Q: What surface does this minibinder cover on its target, an SMI1/KNR4 family protein from Streptosporangiales?

A: Mostly loops rich in acidic residues and glycine, along with strands bearing hydrophobic side chains. All structures and binding effects described here are computed predictions, not laboratory measurements.

Q: The target sequence is: MSYVYSPVPELNLLMELQERLDGEFISDGFELVEFSEPLHGWSDAPEFVDGFLSFAIANGSGSLYAFWRIDGRADLAALPIAVFGDEGGIHLIALNLRDLLRQLACDRPLWVDWDGAGFWEYEGGHRQDGDQGHEEYLAWLGQHFGLAPPDDPNDLVRAASEELGERFATWVRRYVDI

The starting binder is: VKVEFTPEDIAGLMPKFEAYVESYRRQYGGVVTPKTYRRVLKSFLEDKQRMAEQRAENELRRLQ

Backbone model:
Amino acid sequence: MSYVYSPVPELNLLMELQERLDGEFISDGFELVEFSEPLHGWSDAPEFVDGFLSFAIANGSGSLYAFWRIDGRADLAALPIAVFGDEGGIHLIALNLRDLLRQLACDRPLWVDWDGAGFWEYEGGHRQDGDQGHEEYLAWLGQHFGLAPPDDPNDLVRAASEELGERFATWVRRYVDI
Amino acid sequence: VKVEFTPEDIAGLMPKFEAYVESYRRQYGGVVTPKTYRRVLKSFLEDKQRMAEQRAENELRRLQ
């Protein structure tokens, strides 16, 4: 179809929501962007560049989410997701897209640096501005996926790191000096 | 640790922000209305401030 945003049906549903919200954030600093735009500034090695499918701004500074092509699986939504820090750092954030969608439901800013990534533990929590888009996101998430926010989005970050973190880091070090 | 951005700090960040917004518009096909521009700028500055506070907190822990 000539107007399909991506080869990932779940992201196409999310793009439809994002377009309806006309610039309101579904989650703090998150915005879908052109699918699979090459990630520049890390490594020019073709294996590295082709190893990621970028799809979203991750935070207000312009850090990026990308699928990591760990293998040749056909279901791209099942691929692990990495975050590329705008000031440095490449880390796994989620084991799959549905885990990321649950993390976004917490509406907490993403942080990323050379040592790690996660979602801010913020006690005063809820943003006053722009929460209308987030309320619609929560309804949309329940409606289309039957998903709810986790108690702590950082549990999902830890799960990704524990399962694939060393494998991911070993693979990245082939191409990026970290 | 609280970090307060001076007007000079903010002015120093604006070239990076403007490059980000230009890349945003070009890569994402989005039209950046004045309302969207202000919201994205606010989000950008808030994130930079949070990261600066995190770095300052980490530095204090390292020195103790």

Should T36R/Q54R be avoided in this binder?

A: No, it boosts predicted binding and becomes the running best. R54 keeps glutamine's contact with target W120 and adds packing on W111 and a salt bridge to D113. R36 only grazes target D22 and G23, so R54 looks more important, though neither change is tested alone.

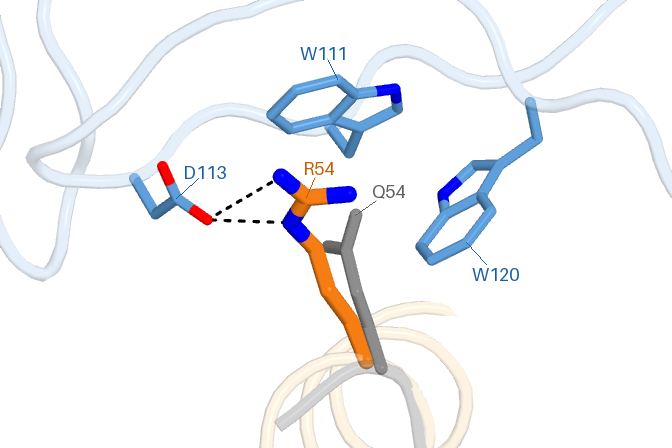
Q54R, with the old side chain gray, the new one orange, and target W111, D113 and W120 blue. The close-ups each come from a single predicted structure, whose polar contacts are dashed; the text follows the consensus of the predictions, so the two can differ.

Q: Is S43H/F44Y/D47S/K48H an improvement over the running best?

A: No, it is a predicted step backward. H48 rests against target S61, giving up lysine's salt bridges to D86 and E87. S47 keeps the hydrogen bond to target S61 but loses N59. Either loss could contribute.

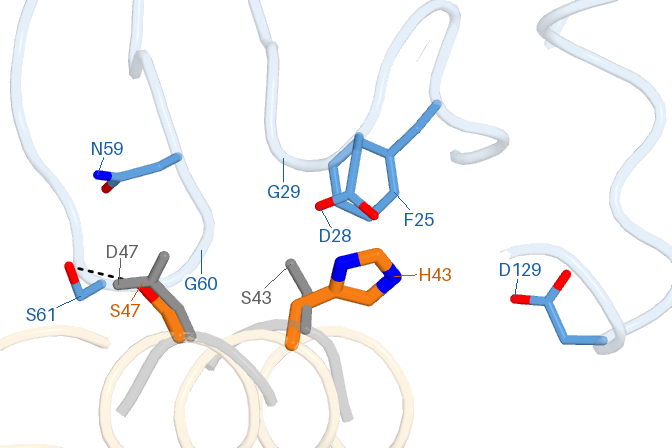
D47S and S43H near target F25, D28, N59, G60 and S61.

Q: What is your best estimate for Y20F/K48I/M51Q/R55P?

A: It greatly weakens binding, by this estimate, with no reliable placement of the binder. Isoleucine cannot form K48's salt bridges and proline may disrupt the binder's second helix, but these explanations are inferences.

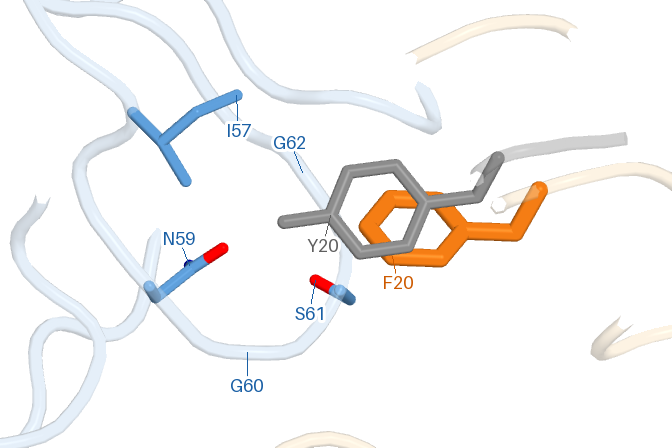
The Y20F site, with target I57 and N59 through G62.

Q: Is K35Y/R54K harmful or helpful?

A: Neither, apparently: predicted binding is similar, so the running best stands. Y35 gains a hydrogen bond to target E24. K54 preserves arginine's contacts with target W111, W120 and D113, suggesting that either long, positive side chain fits.

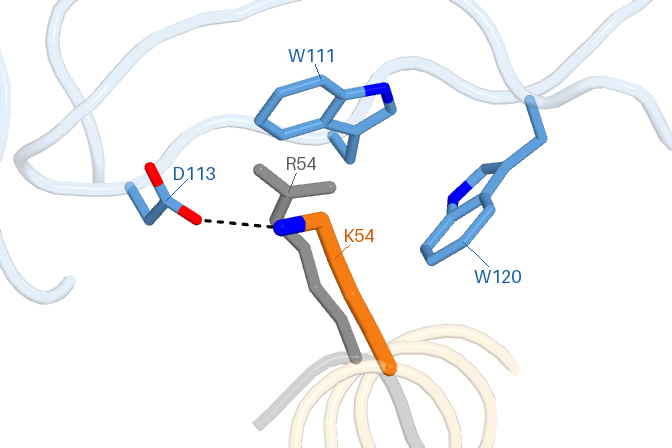
R54K beside target W111, D113 and W120.

Q: Does R36G/K48Y/R50V/R54M raise, lower or preserve binding?

A: It lowers predicted binding sharply, and no dependable complex emerges. Removing four positive charges plausibly suits this acidic surface poorly, and valine may be too short to replace R50 against target P109 and W120.

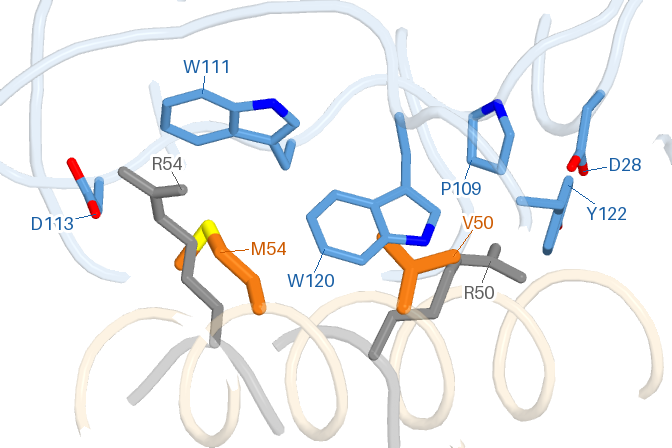
The R50V and R54M sites, with target P109, W111, D113 and W120.

Q: What consequence does V40Y have?

A: Modelled binding becomes stronger, and the change is kept. Valine at this second-helix position makes no lasting contact, whereas tyrosine packs against target F25 and E31 and hydrogen-bonds to E31. That apparently outweighs binder Y24 losing its own hydrogen bond to the same glutamate.

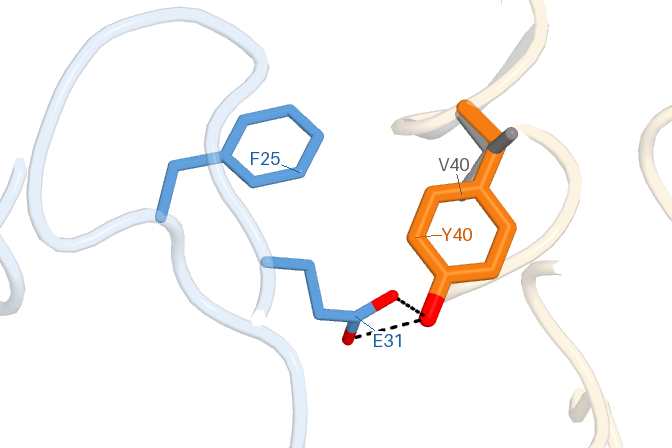
V40Y with target F25 and E31.

Q: Should Y20L/Q27G be avoided?

A: No, it improves predicted binding, and both changes carry forward. On the first helix, L20 retains target I57 and G62 while releasing G60 and S61. In the loop, G27 loses glutamine's hydrogen bond to the backbone of target E34. These reduced contacts do not explain the gain.

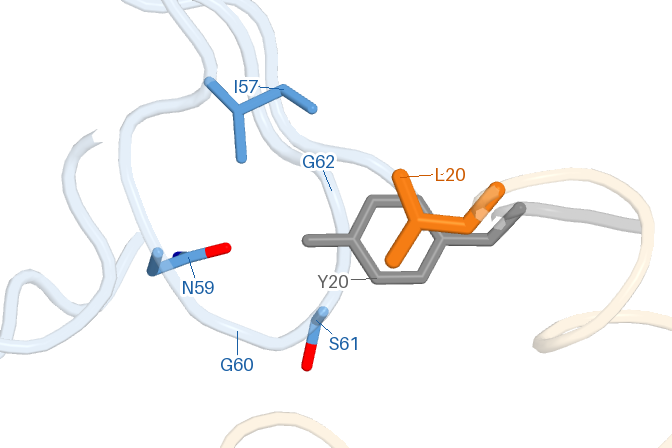
Y20L near target I57, G60, S61 and G62.

Q: Does R39H/D47K improve on the running best?

A: No, it is a large predicted setback, and the binder shifts. H39 keeps target F25 but loses E24 and the hydrogen bond to G23's backbone. K47 loses aspartate's hydrogen bond to target S61, while binder R50 leaves target P109. The two changes' effects cannot be separated.

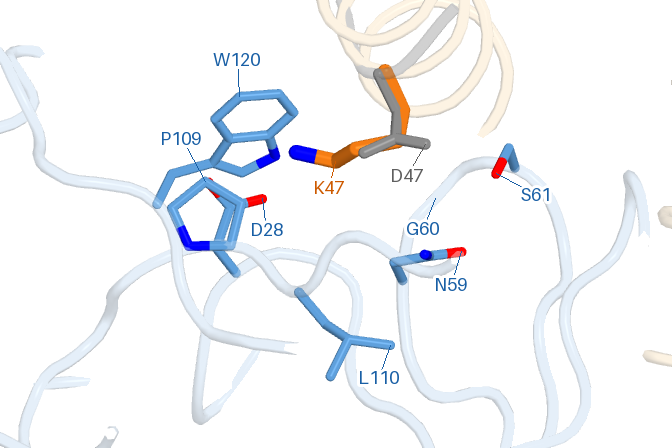
D47K with target N59, G60, S61 and P109.

Q: Would you estimate that L20A/R26Y/R39K/F44R strengthens, weakens or preserves binding?

A: It weakens it severely, by this estimate, leaving the binder's position uncertain. Possible causes include shrinking L20 against target I57, removing R26's salt bridge to target E37, and putting a charge where F44 lies against target G60 and S61.

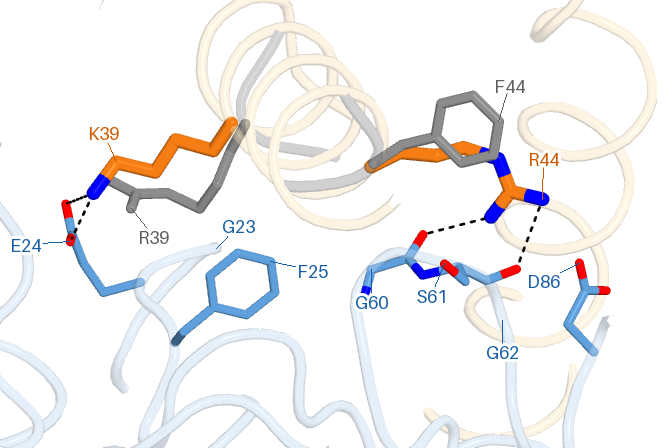
The R39K and F44R sites, with target E24, F25, G60 and S61.

Q: Is K35R/D47N/K48H/R50A helpful or harmful?

A: Harmful, the prediction suggests. R35 gains a salt bridge to target D22, and N47 a hydrogen bond to the backbone of target L110. However, H48 loses the bridges to target D86 and E87, and A50 loses target P109, which may cost more.

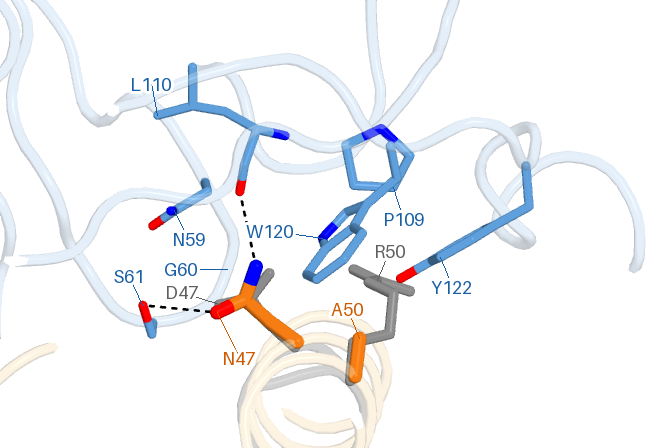
D47N and R50A near target S61, P109, L110 and W120.

Q: Does K35T/Y40H/S43L/R50F raise, lower or preserve binding?

A: It lowers computed binding greatly. H40 still hydrogen-bonds to target E31 but no longer packs against it. F50 trades target P109 for W111, and binder R54 loses target W120. These modest rearrangements do not fully explain so large a drop.

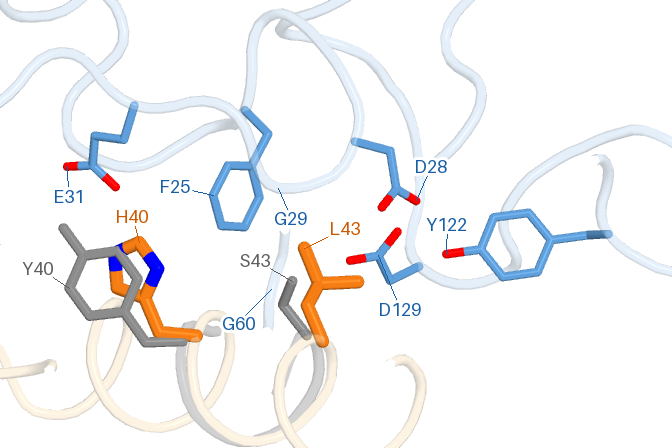
S43L and Y40H with target F25, D28 and E31.

Q: What does S23V/R39Y do to binding?

A: Predicted binding is essentially unchanged, so this design is set aside. V23 sits more fully against target V33 and I57 than serine does. Y39 keeps target E24 and F25, with its hydrogen bond going to the backbone of F25 instead of G23.

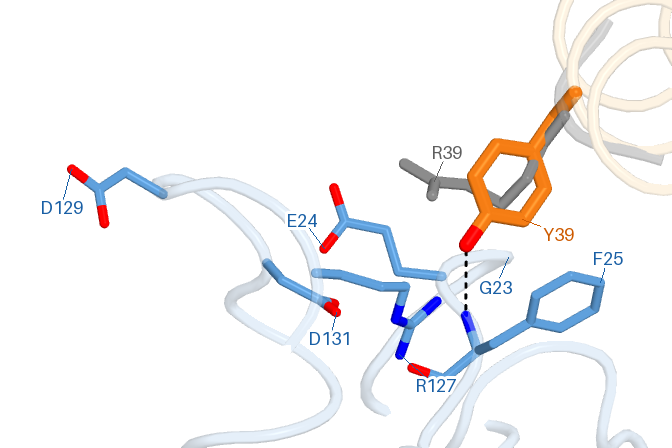
R39Y beside target G23, E24 and F25.

Q: Should Y40R be avoided?

A: Yes, predicted binding drops. Arginine still touches target F25, forms a salt bridge with E31 and hydrogen-bonds to G29's backbone, but loses tyrosine's packing on E31. The aromatic ring seems to matter more here than complementary charge.

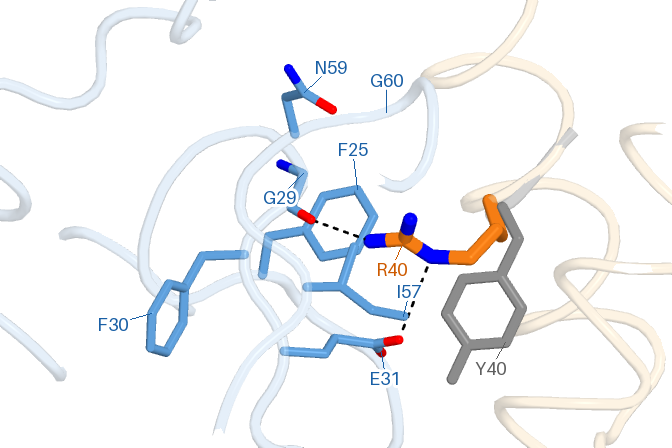
Y40R with target F25, G29 and E31.

Q: Is S23V/Y28P/R39I/N58K an improvement?

A: Yes, a predicted improvement, and the new running best. In the binder's loop, P28 exchanges target Q18 and E31 for the hydrophobic Y5, M15 and V33. K58 bridges to target D113 and D115, where asparagine has no stable contact. V23 meets target V33 and I57, while I39 keeps target E24 and F25 but loses G23. No single change can take the credit.

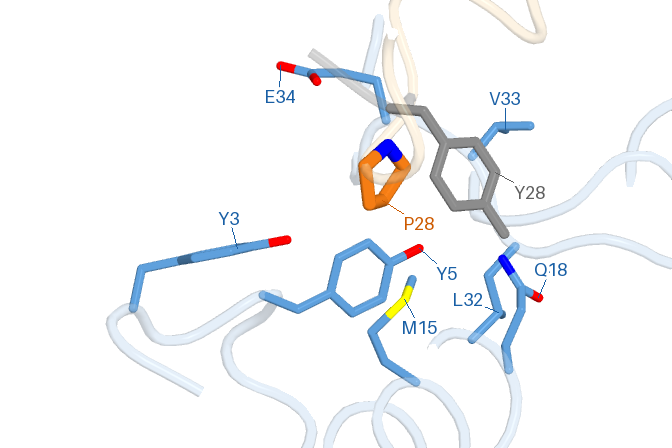
Y28P near target Y5, M15, Q18 and V33.

Q: What is your estimate for D47F/K48E/R50K/R54H?

A: It preserves binding, by this estimate, and the running best stays. F47 adds packing on target P109, L110 and W120. That may offset E48 losing lysine's salt bridges and facing the like-charged target D86, K50 losing target P109 and Y122, and H54 replacing the bridge to target D113 with a hydrogen bond.

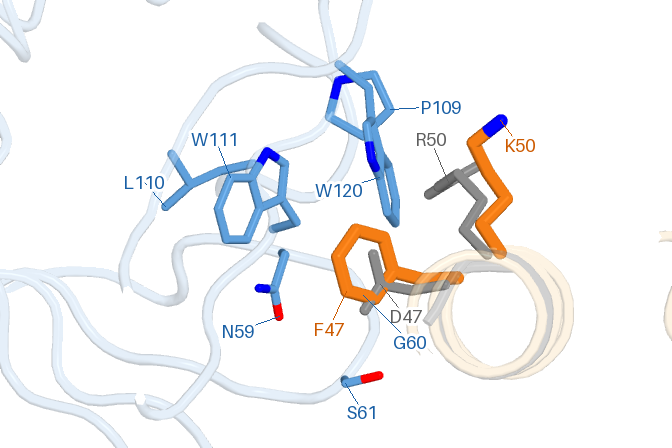
D47F and R50K with target S61, P109, L110 and W120.

Q: Is R26V harmful or helpful?

A: Very harmful, according to the prediction. The salt bridge to target E37 disappears and the binder repositions, with V26's backbone meeting target E87 and W114. Binder L20 and V23 both leave target I57, suggesting that R26 helps hold the first helix in place.

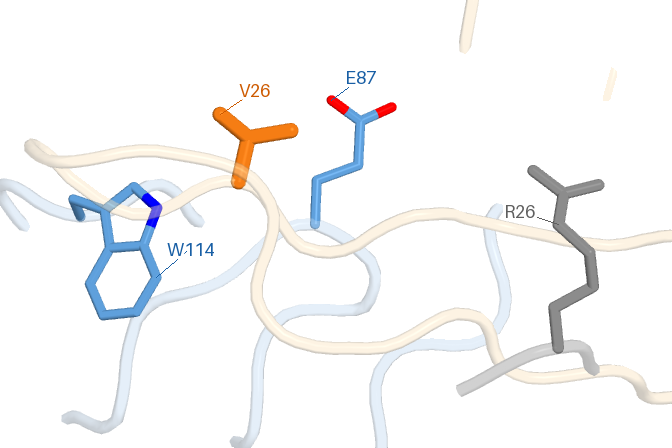
R26V, with the old binder overlaid on the new pose, beside target E87 and W114.

Q: Does I39R/S43A raise, lower or preserve binding?

A: It preserves predicted binding and is not carried forward. R39 regains the hydrogen bond to target G23's backbone and bridges to D129, while binder K35 loses its bridges to target D22 and E24, perhaps an even trade. A43 touches target F25 as serine does.

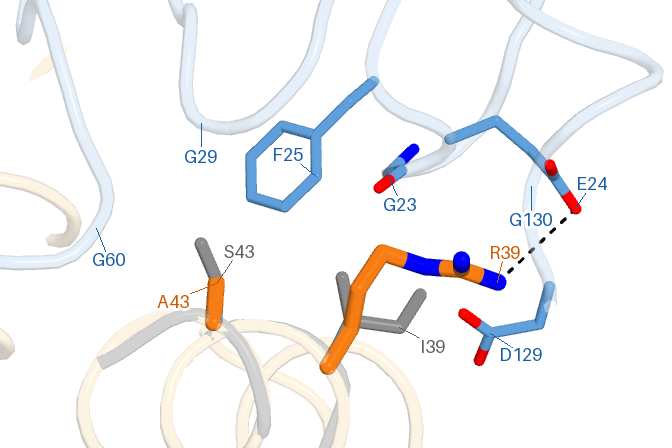
I39R and S43A near target G23, E24, F25 and D129.

Q: Which design is best overall?

A: The one carrying Y20L/S23V/Q27G/Y28P/T36R/R39I/V40Y/Q54R/N58K. Its interface is confidently modelled, and it is predicted to bind far better than the start.

Its sequence is: VKVEFTPEDIAGLMPKFEALVEVYRRGPGGVVTPKRYRIYLKSFLEDKQRMAERRAEKELRRLQ

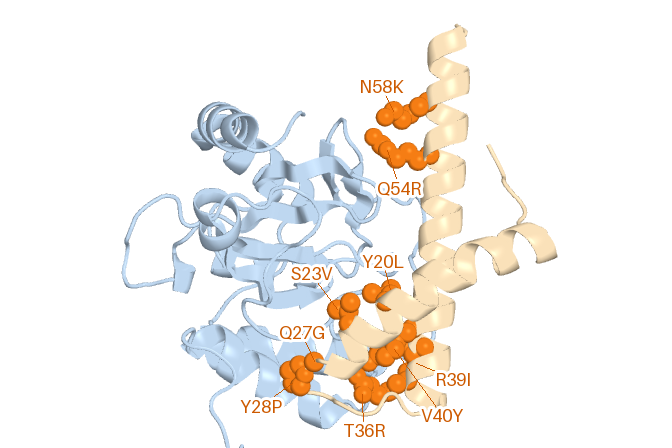
The final complex, with the target pale blue, the binder pale orange, and side chains that differ from the start as orange spheres.

Q: What does this target want from a binder?

A: The predictions favor hydrophobic packing bordered by positive charges. The clearest evidence, from single changes, supports arginine at binder position 26, paired with target E37, and tyrosine at 40, against target F25 and E31. Valine at 26 and valine or arginine at 40 fare worse.

Combined changes support leucine at 20 and valine at 23 against target I57, glycine and proline at 27 and 28, and long, positive side chains at 54 and 58 near target D113, with 54 also covering target W111 and W120. The best design also keeps F44 and D47 on the target's loop around G60, K48 by target D86 and E87, and R50 against target P109.

Binder position 39 tolerates arginine, tyrosine or isoleucine. The predictions disfavor R39H/D47K and generally disfavor designs that strip positive charge from binder positions 48 and 50, although added aromatic packing at 47 may compensate.